User: What chemical problem does this site on the Actinomycetes DUF4873 domain-containing protein pose for a minibinder?

Advisor: It mixes charged and aromatic side chains on strands with loops bearing acidic and hydrophobic ones, so a partner must cover greasy surface without stranding charges. All structures and binding changes here are computed, not measured.

User: The target is: MTDSHPPHEPAADDDGYDGPAELVDGDAVIDVSVKLRGHFDPISGSYNWYGRVAAGPAVAGLVDAGARQVVLRTPHAEVATTLSDIDPWGRPRVDGFGAAPFPVLDTLPPG

The starting binder is: NNFRREEEKYRRLKKLAEELMKYVKDPRALEFLKKLLKMFEKGKIPADEFKMELYDVIEMILQQ

Here is the predicted structure of the unmutated complex.
């Protein structure tokens, strides 16, 4: 009997997605891995999501070519975003408001 | 209450970052942590994003 577990399950206190995705920049489509999280900000009334795209030659090539606006495509959704702030390990940041590229939990923070 | 919970989250995350800075030897990682903490203290990144970034630094260090 093979061990079958979901590859990712959102934590009780965080939404998110860790796993494969695609970055789309015009005609270019590259396979990437992402680590995404999000939260509802009750002060602003907006859902905020953010994360990092794993480093790699294809990602570095997009960044070096000046790509900023891309579509992030996960198994759950596609969203427009920007590639920003490269970390020391070559991982660009992605973020957005409203529609997240992953399922959002119904539970609001207490408060 | 909400203010107490957010203040405690802020303090705990700030302390975690400061402790991590004592452990980190890589100058690039240390500079990144300092930048993150500064942004967090200025309110430029939310606490949950800061937490994610700190845990990512830990993972990347452990992979070295």

The model finds no reliable placement for this initial reference, so Phe32 and Lys35 in its second helix have no defined partners. Would Phe32→His/Lys35→His help or hurt?

Advisor: Help greatly, in the prediction. His32 rests against target Asp87, Pro88 and Trp89, while His35 hydrogen-bonds to target Asp85. Polar rings plausibly suit this partly acidic loop, though neither substitution can take sole credit. This mutant becomes the reference.

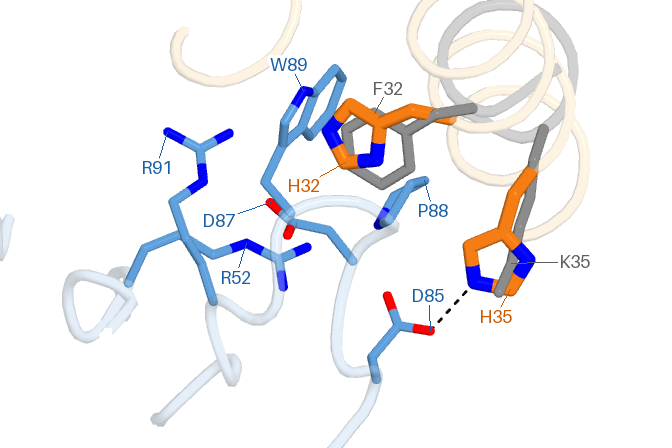
Phe32→His/Lys35→His near target Asp85, Asp87, Pro88 and Trp89, with old side chains gray, new ones orange and target residues blue. In every panel, a dashed line is a polar contact in that particular model; some don't hold up in repeat predictions, and the text doesn't count them.

User: Binder Asp48, in the third helix, touches target His39. What's the likely effect of Asp48→Asn?

Advisor: Likely a gain in binding. Asn48 keeps the same contact, so the benefit may come from shedding a negative charge near target Asp14 without adding bulk. It joins the reference.

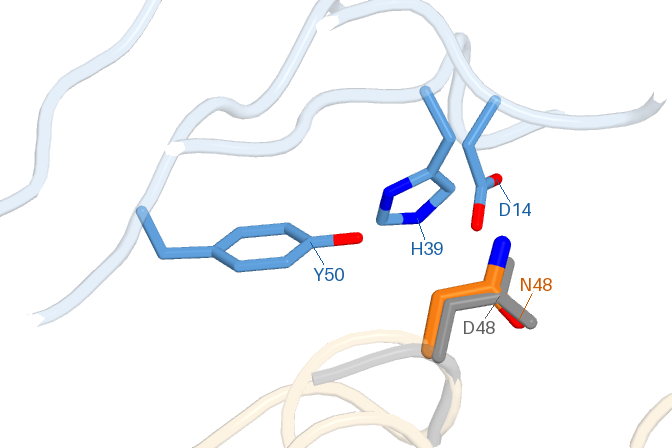
Asp48→Asn with target Asp14, His39 and Tyr50.

User: Binder Met39 lies against target Asp85, and loop residue Ile45 grazes target Arg93. Would you expect Met39→Tyr/Ile45→Glu to loosen the hold?

Advisor: Yes, the predicted hold loosens sharply, and no dependable pose remains. Tyrosine may crowd the interface, or losing isoleucine may unsettle the binder's loop. Both are discarded.

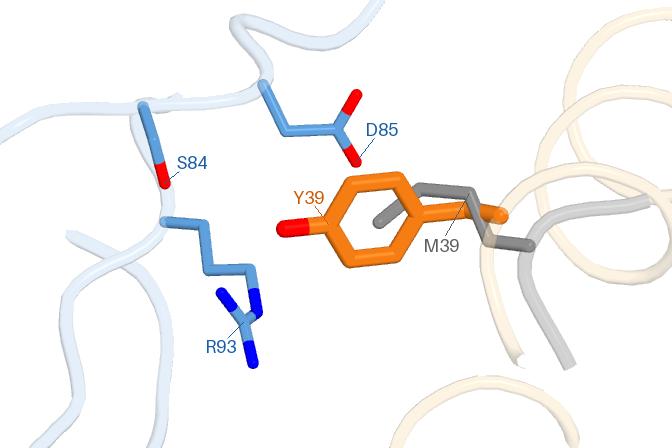
Met39→Tyr, overlaid on the earlier design's pose, with target Ser84, Asp85 and Arg93.

User: Glu53, in the binder's third helix, forms a salt bridge with target Arg52. What does Glu53→Thr do to the strength of the complex?

Advisor: It weakens the modelled complex greatly, leaving the binder's position uncertain. Threonine is short, neutral and a poorer helix former, so it probably cannot replace that ion pair. Glu53 stays.

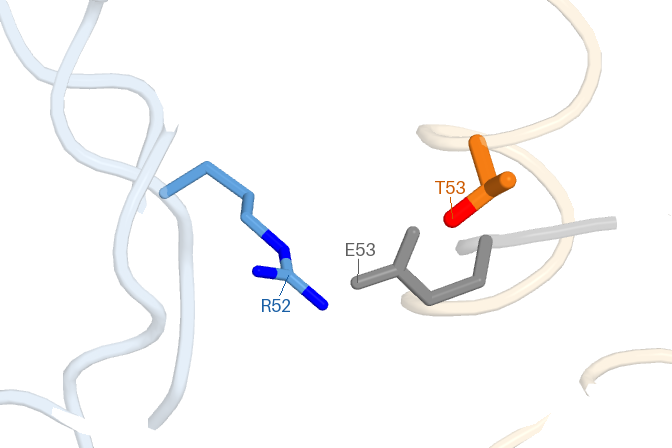
Glu53→Thr with target Arg52.

User: Binder His32 touches target Asp87, Pro88 and Trp89. Does His32→Val make this a weaker binder?

Advisor: Yes, it is predicted to be weaker. Val32 keeps Pro88 and Trp89 but misses Asp87, and the pose shifts, pulling the first helix off target Ile43. A small nonpolar group seems to fit this loop less well. His32 stays.

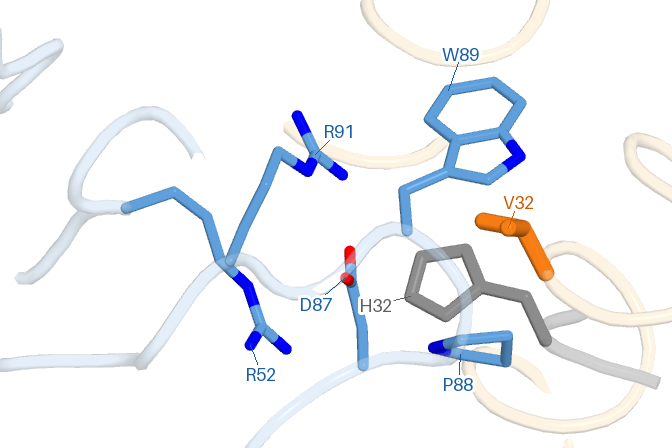
His32→Val with target Asp87, Pro88 and Trp89.

User: Binder Arg28 leans on target Pro88 and Trp89, while Glu49 touches target Tyr50 and pairs with Arg93. Would Arg28→Glu/Glu49→Ile help or hurt?

Advisor: Hurt badly, according to the model, which cannot settle on a pose. Removing a salt bridge could be responsible, as could placing another acid near the target's acidic loop. Neither is kept.

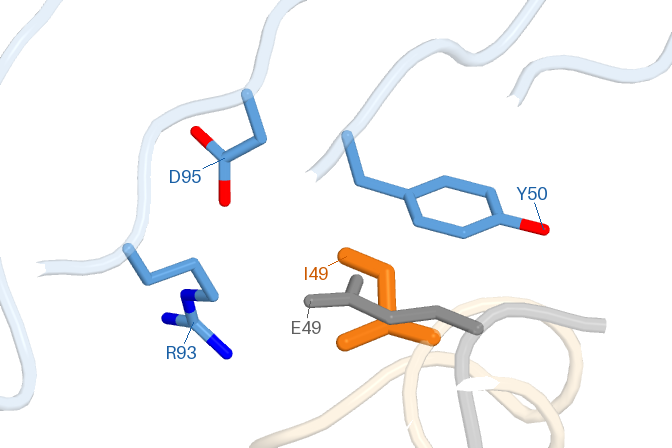
Glu49→Ile with target Tyr50, Arg93 and Asp95.

User: Binder Ala29 contacts target Trp89, and loop residue Lys44 just brushes target Arg93. What's the likely effect of Ala29→Val/Lys44→Glu?

Advisor: A predicted gain in binding. The partners are unchanged, but valine may cover more of the tryptophan, and glutamate may ease repulsion near the arginine. Their shares cannot be separated, and both enter the reference.

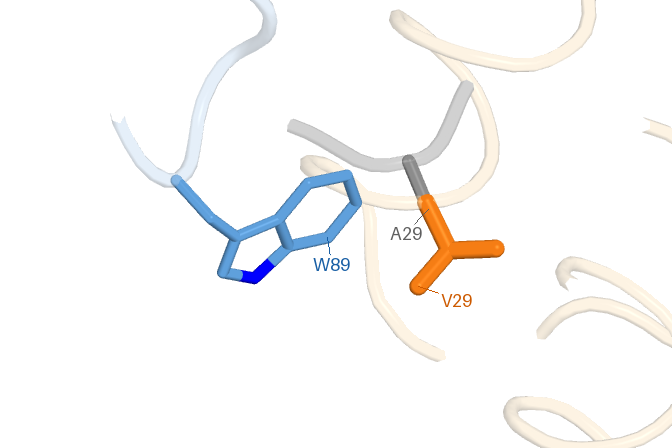
Ala29→Val with target Trp89.

User: Binder Lys9, in the first helix, has no lasting target partner, and Met39 touches target Asp85. Would you expect Lys9→Phe/Met39→Lys to loosen the hold?

Advisor: Yes, the computed hold is much looser. Phe9 finds no steady partner either. Lys39 forms a salt bridge with Asp85, but the first helix leaves target Ile43 and binder Arg28 leaves target Trp89. The new ion pair may not repay that lost packing. The reference stands.

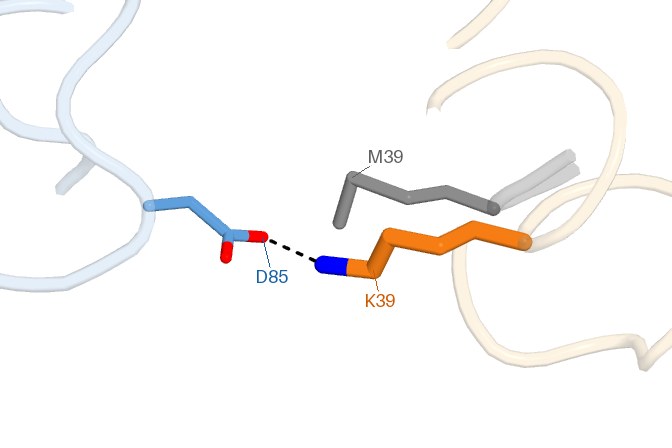
Met39→Lys with target Asp85.

User: Binder Asn48 sits against target His39. What does Asn48→His do to the strength of the complex?

Advisor: It weakens it substantially in the model. His48 hydrogen-bonds to target Asp13 and His39, yet binder Phe3 loses target Ile43, and binder Met52 loses target Lys35. The larger ring may nudge the binder out of place, so Asn48 remains.

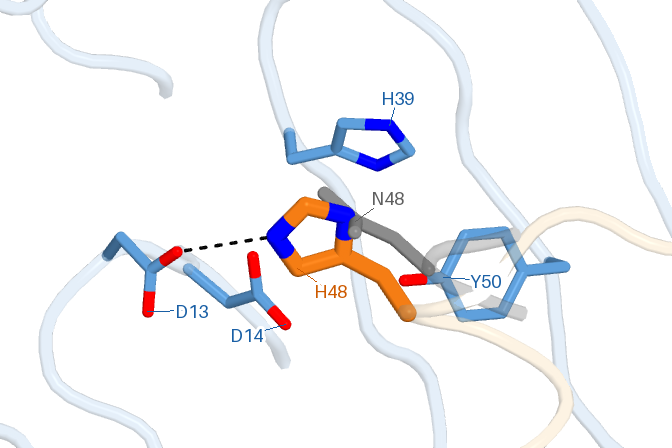
Asn48→His with target Asp13, Asp14, His39 and Tyr50.

User: Met60, late in the binder's third helix, lies on target Trp89. Does Met60→Gln make this a weaker binder?

Advisor: Yes, predicted binding drops. Gln60 still reaches Trp89, but binder Arg28 and His32 no longer do. A polar amide is probably a poorer neighbor for the indole ring than methionine, which stays.

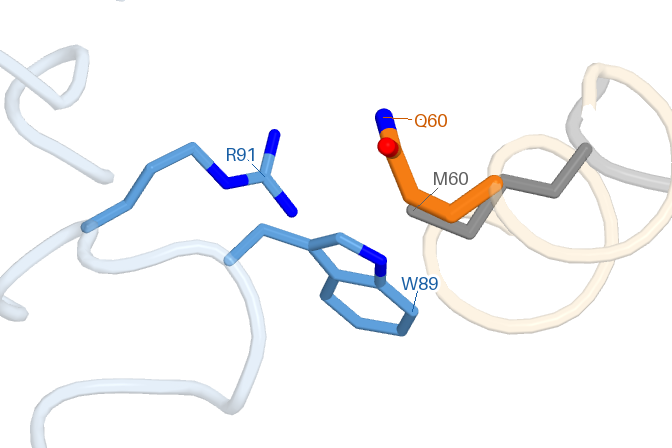
Met60→Gln with target Trp89 and Arg91.

User: In the binder's first helix, Asn2 touches target Pro42, while Arg5 has no consistent contact. Would Asn2→Leu/Arg5→Glu help or hurt?

Advisor: Neither, really, in the prediction. Leu2 reaches target Ile43 as well as Pro42, and Glu5 stays unengaged. This edge of the interface may be too exposed for the extra contact to count. Neither is carried forward.

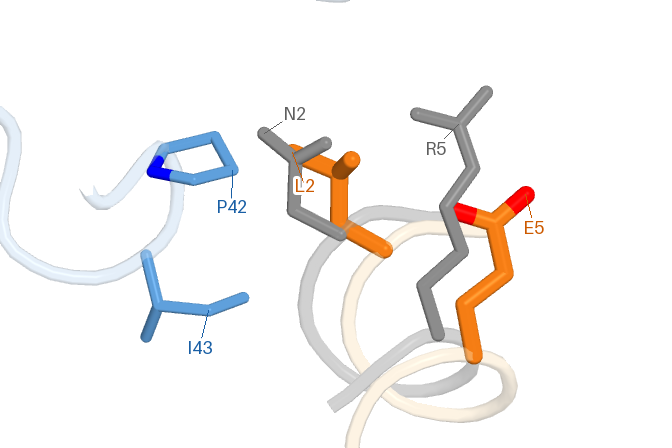
Asn2→Leu/Arg5→Glu with target Pro42 and Ile43.

User: Asp56, in the binder's third helix, makes a salt bridge with target Arg91. What's the likely effect of Asp56→Ser?

Advisor: Likely a large loss in binding. Ser56 hydrogen-bonds to Arg91 and touches target Trp89, while the first helix loses target Ile43. A neutral hydroxyl appears to be a poor replacement for the charge. Asp56 is retained.

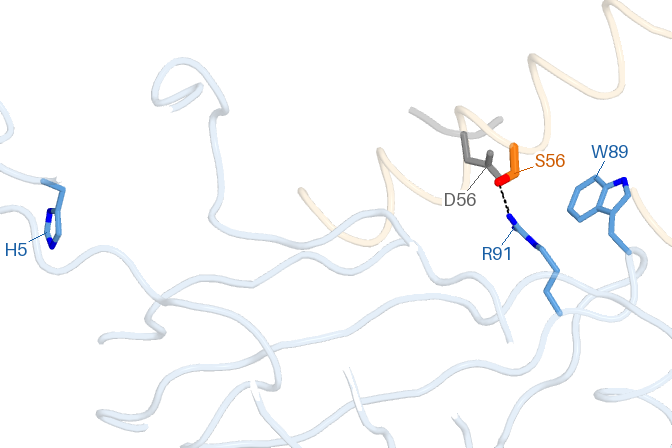
Asp56→Ser with target Trp89 and Arg91.

User: Binder Asn2 touches target Pro42, and loop residue Pro46 rests on target Tyr50. Would you expect Asn2→Leu/Pro46→Ser to loosen the hold?

Advisor: No, the predicted hold is about the same. Leu2 has no stable contact this time, and Ser46 only skims target His39 and Tyr50, suggesting that neither original contact is essential. The reference is unchanged.

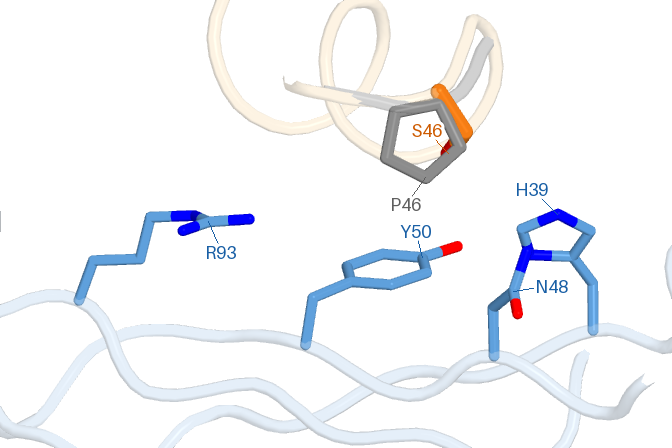
Pro46→Ser with target His39 and Tyr50.

User: Binder His32 spans target Asp87, Pro88 and Trp89. What does His32→Phe, restoring the starting residue, do to the strength of the complex?

Advisor: It weakens the computed complex. Phe32 keeps Asp87 and Pro88 but loses Trp89, and the first helix comes off target Ile43. With valine also worse, histidine's combination of modest size and polarity seems to matter, and it stays.

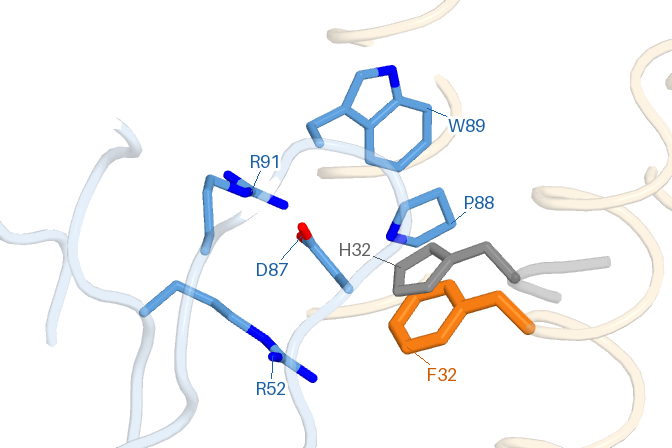
His32→Phe with target Asp87, Pro88 and Trp89.

User: Binder Pro46 touches target Tyr50, and Met52, in the third helix, lies across target Lys35, Arg37 and Tyr50. Does Pro46→Ser/Met52→Trp make this a weaker binder?

Advisor: No, modelled binding is essentially unchanged. Ser46 hydrogen-bonds to target His39, and Trp52 extends its reach to target Gly51 and Arg52. However, the pose shifts and binder Arg28 and His32 leave target Trp89, so gains and losses may cancel. Neither is adopted.

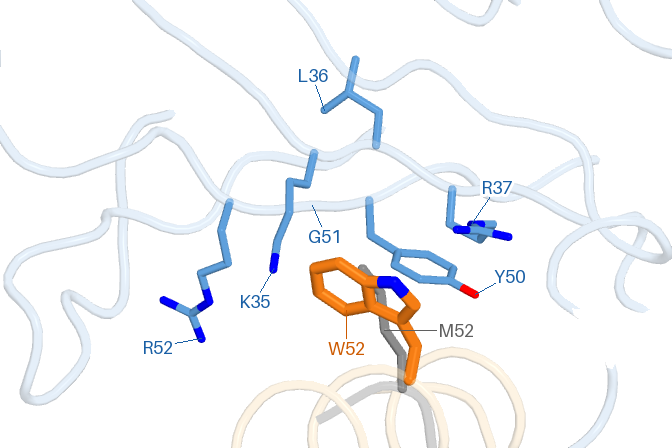
Met52→Trp with target Lys35, Arg37, Tyr50, Gly51 and Arg52.

User: Lys25, in the loop before the binder's second helix, makes no regular target contact. Would Lys25→Pro help or hurt?

Advisor: Hurt, the model predicts. Pro25 has no steady partner either, so direct contacts do not explain it. Proline may constrain the loop and reposition the next helix, where Arg28 and His32 lose target Trp89. Lys25 stays.

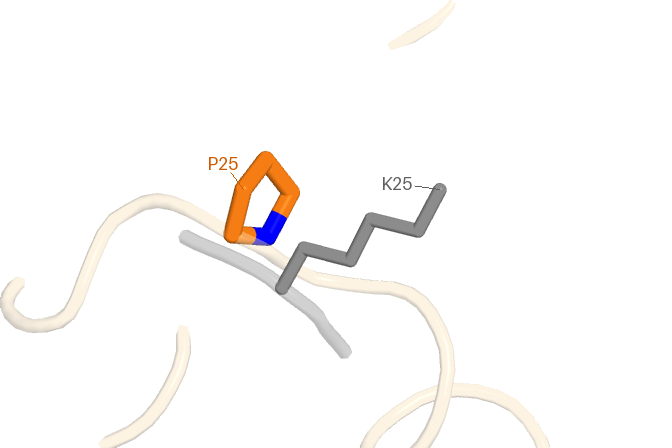
Lys25→Pro, with no target residue close enough to be drawn.

User: Which design comes out best?

Advisor: The one carrying Ala29→Val/Phe32→His/Lys35→His/Lys44→Glu/Asp48→Asn. It is predicted to bind far better than the start, with a confidently modelled interface.

Its sequence is: NNFRREEEKYRRLKKLAEELMKYVKDPRVLEHLKHLLKMFEKGEIPANEFKMELYDVIEMILQQ

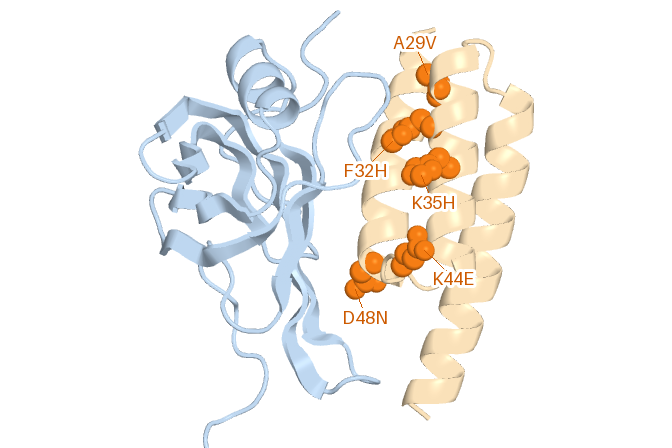
The final complex, with the target pale blue, the binder pale orange and side chains that differ from the start as orange spheres.

User: What does this target want from a binder?

Advisor: The predictions favor acids facing its arginines: binder Glu53 for Arg52, Asp56 for Arg91 and probably Glu49 for Arg93, though Glu49 is only changed alongside another residue.

At the target loop from Asp85 to Trp89, they favor histidine at binder position 32 and methionine at 60. Val29 and His35 also suit it, although each arrives in a pair. Facing target His39, small, neutral Asn48 does best. Binder Met52 covers the target strands, while Phe3 and Glu6 lie against target Ile43, a contact often lost in poorer mutants.

They argue against removing those acids, making position 60 polar, enlarging position 48 or putting proline at 25. Both mutants replacing Met39 also fare poorly, though neither isolates it. A new hydrogen bond or salt bridge is no guarantee of a predicted gain when packing elsewhere is lost.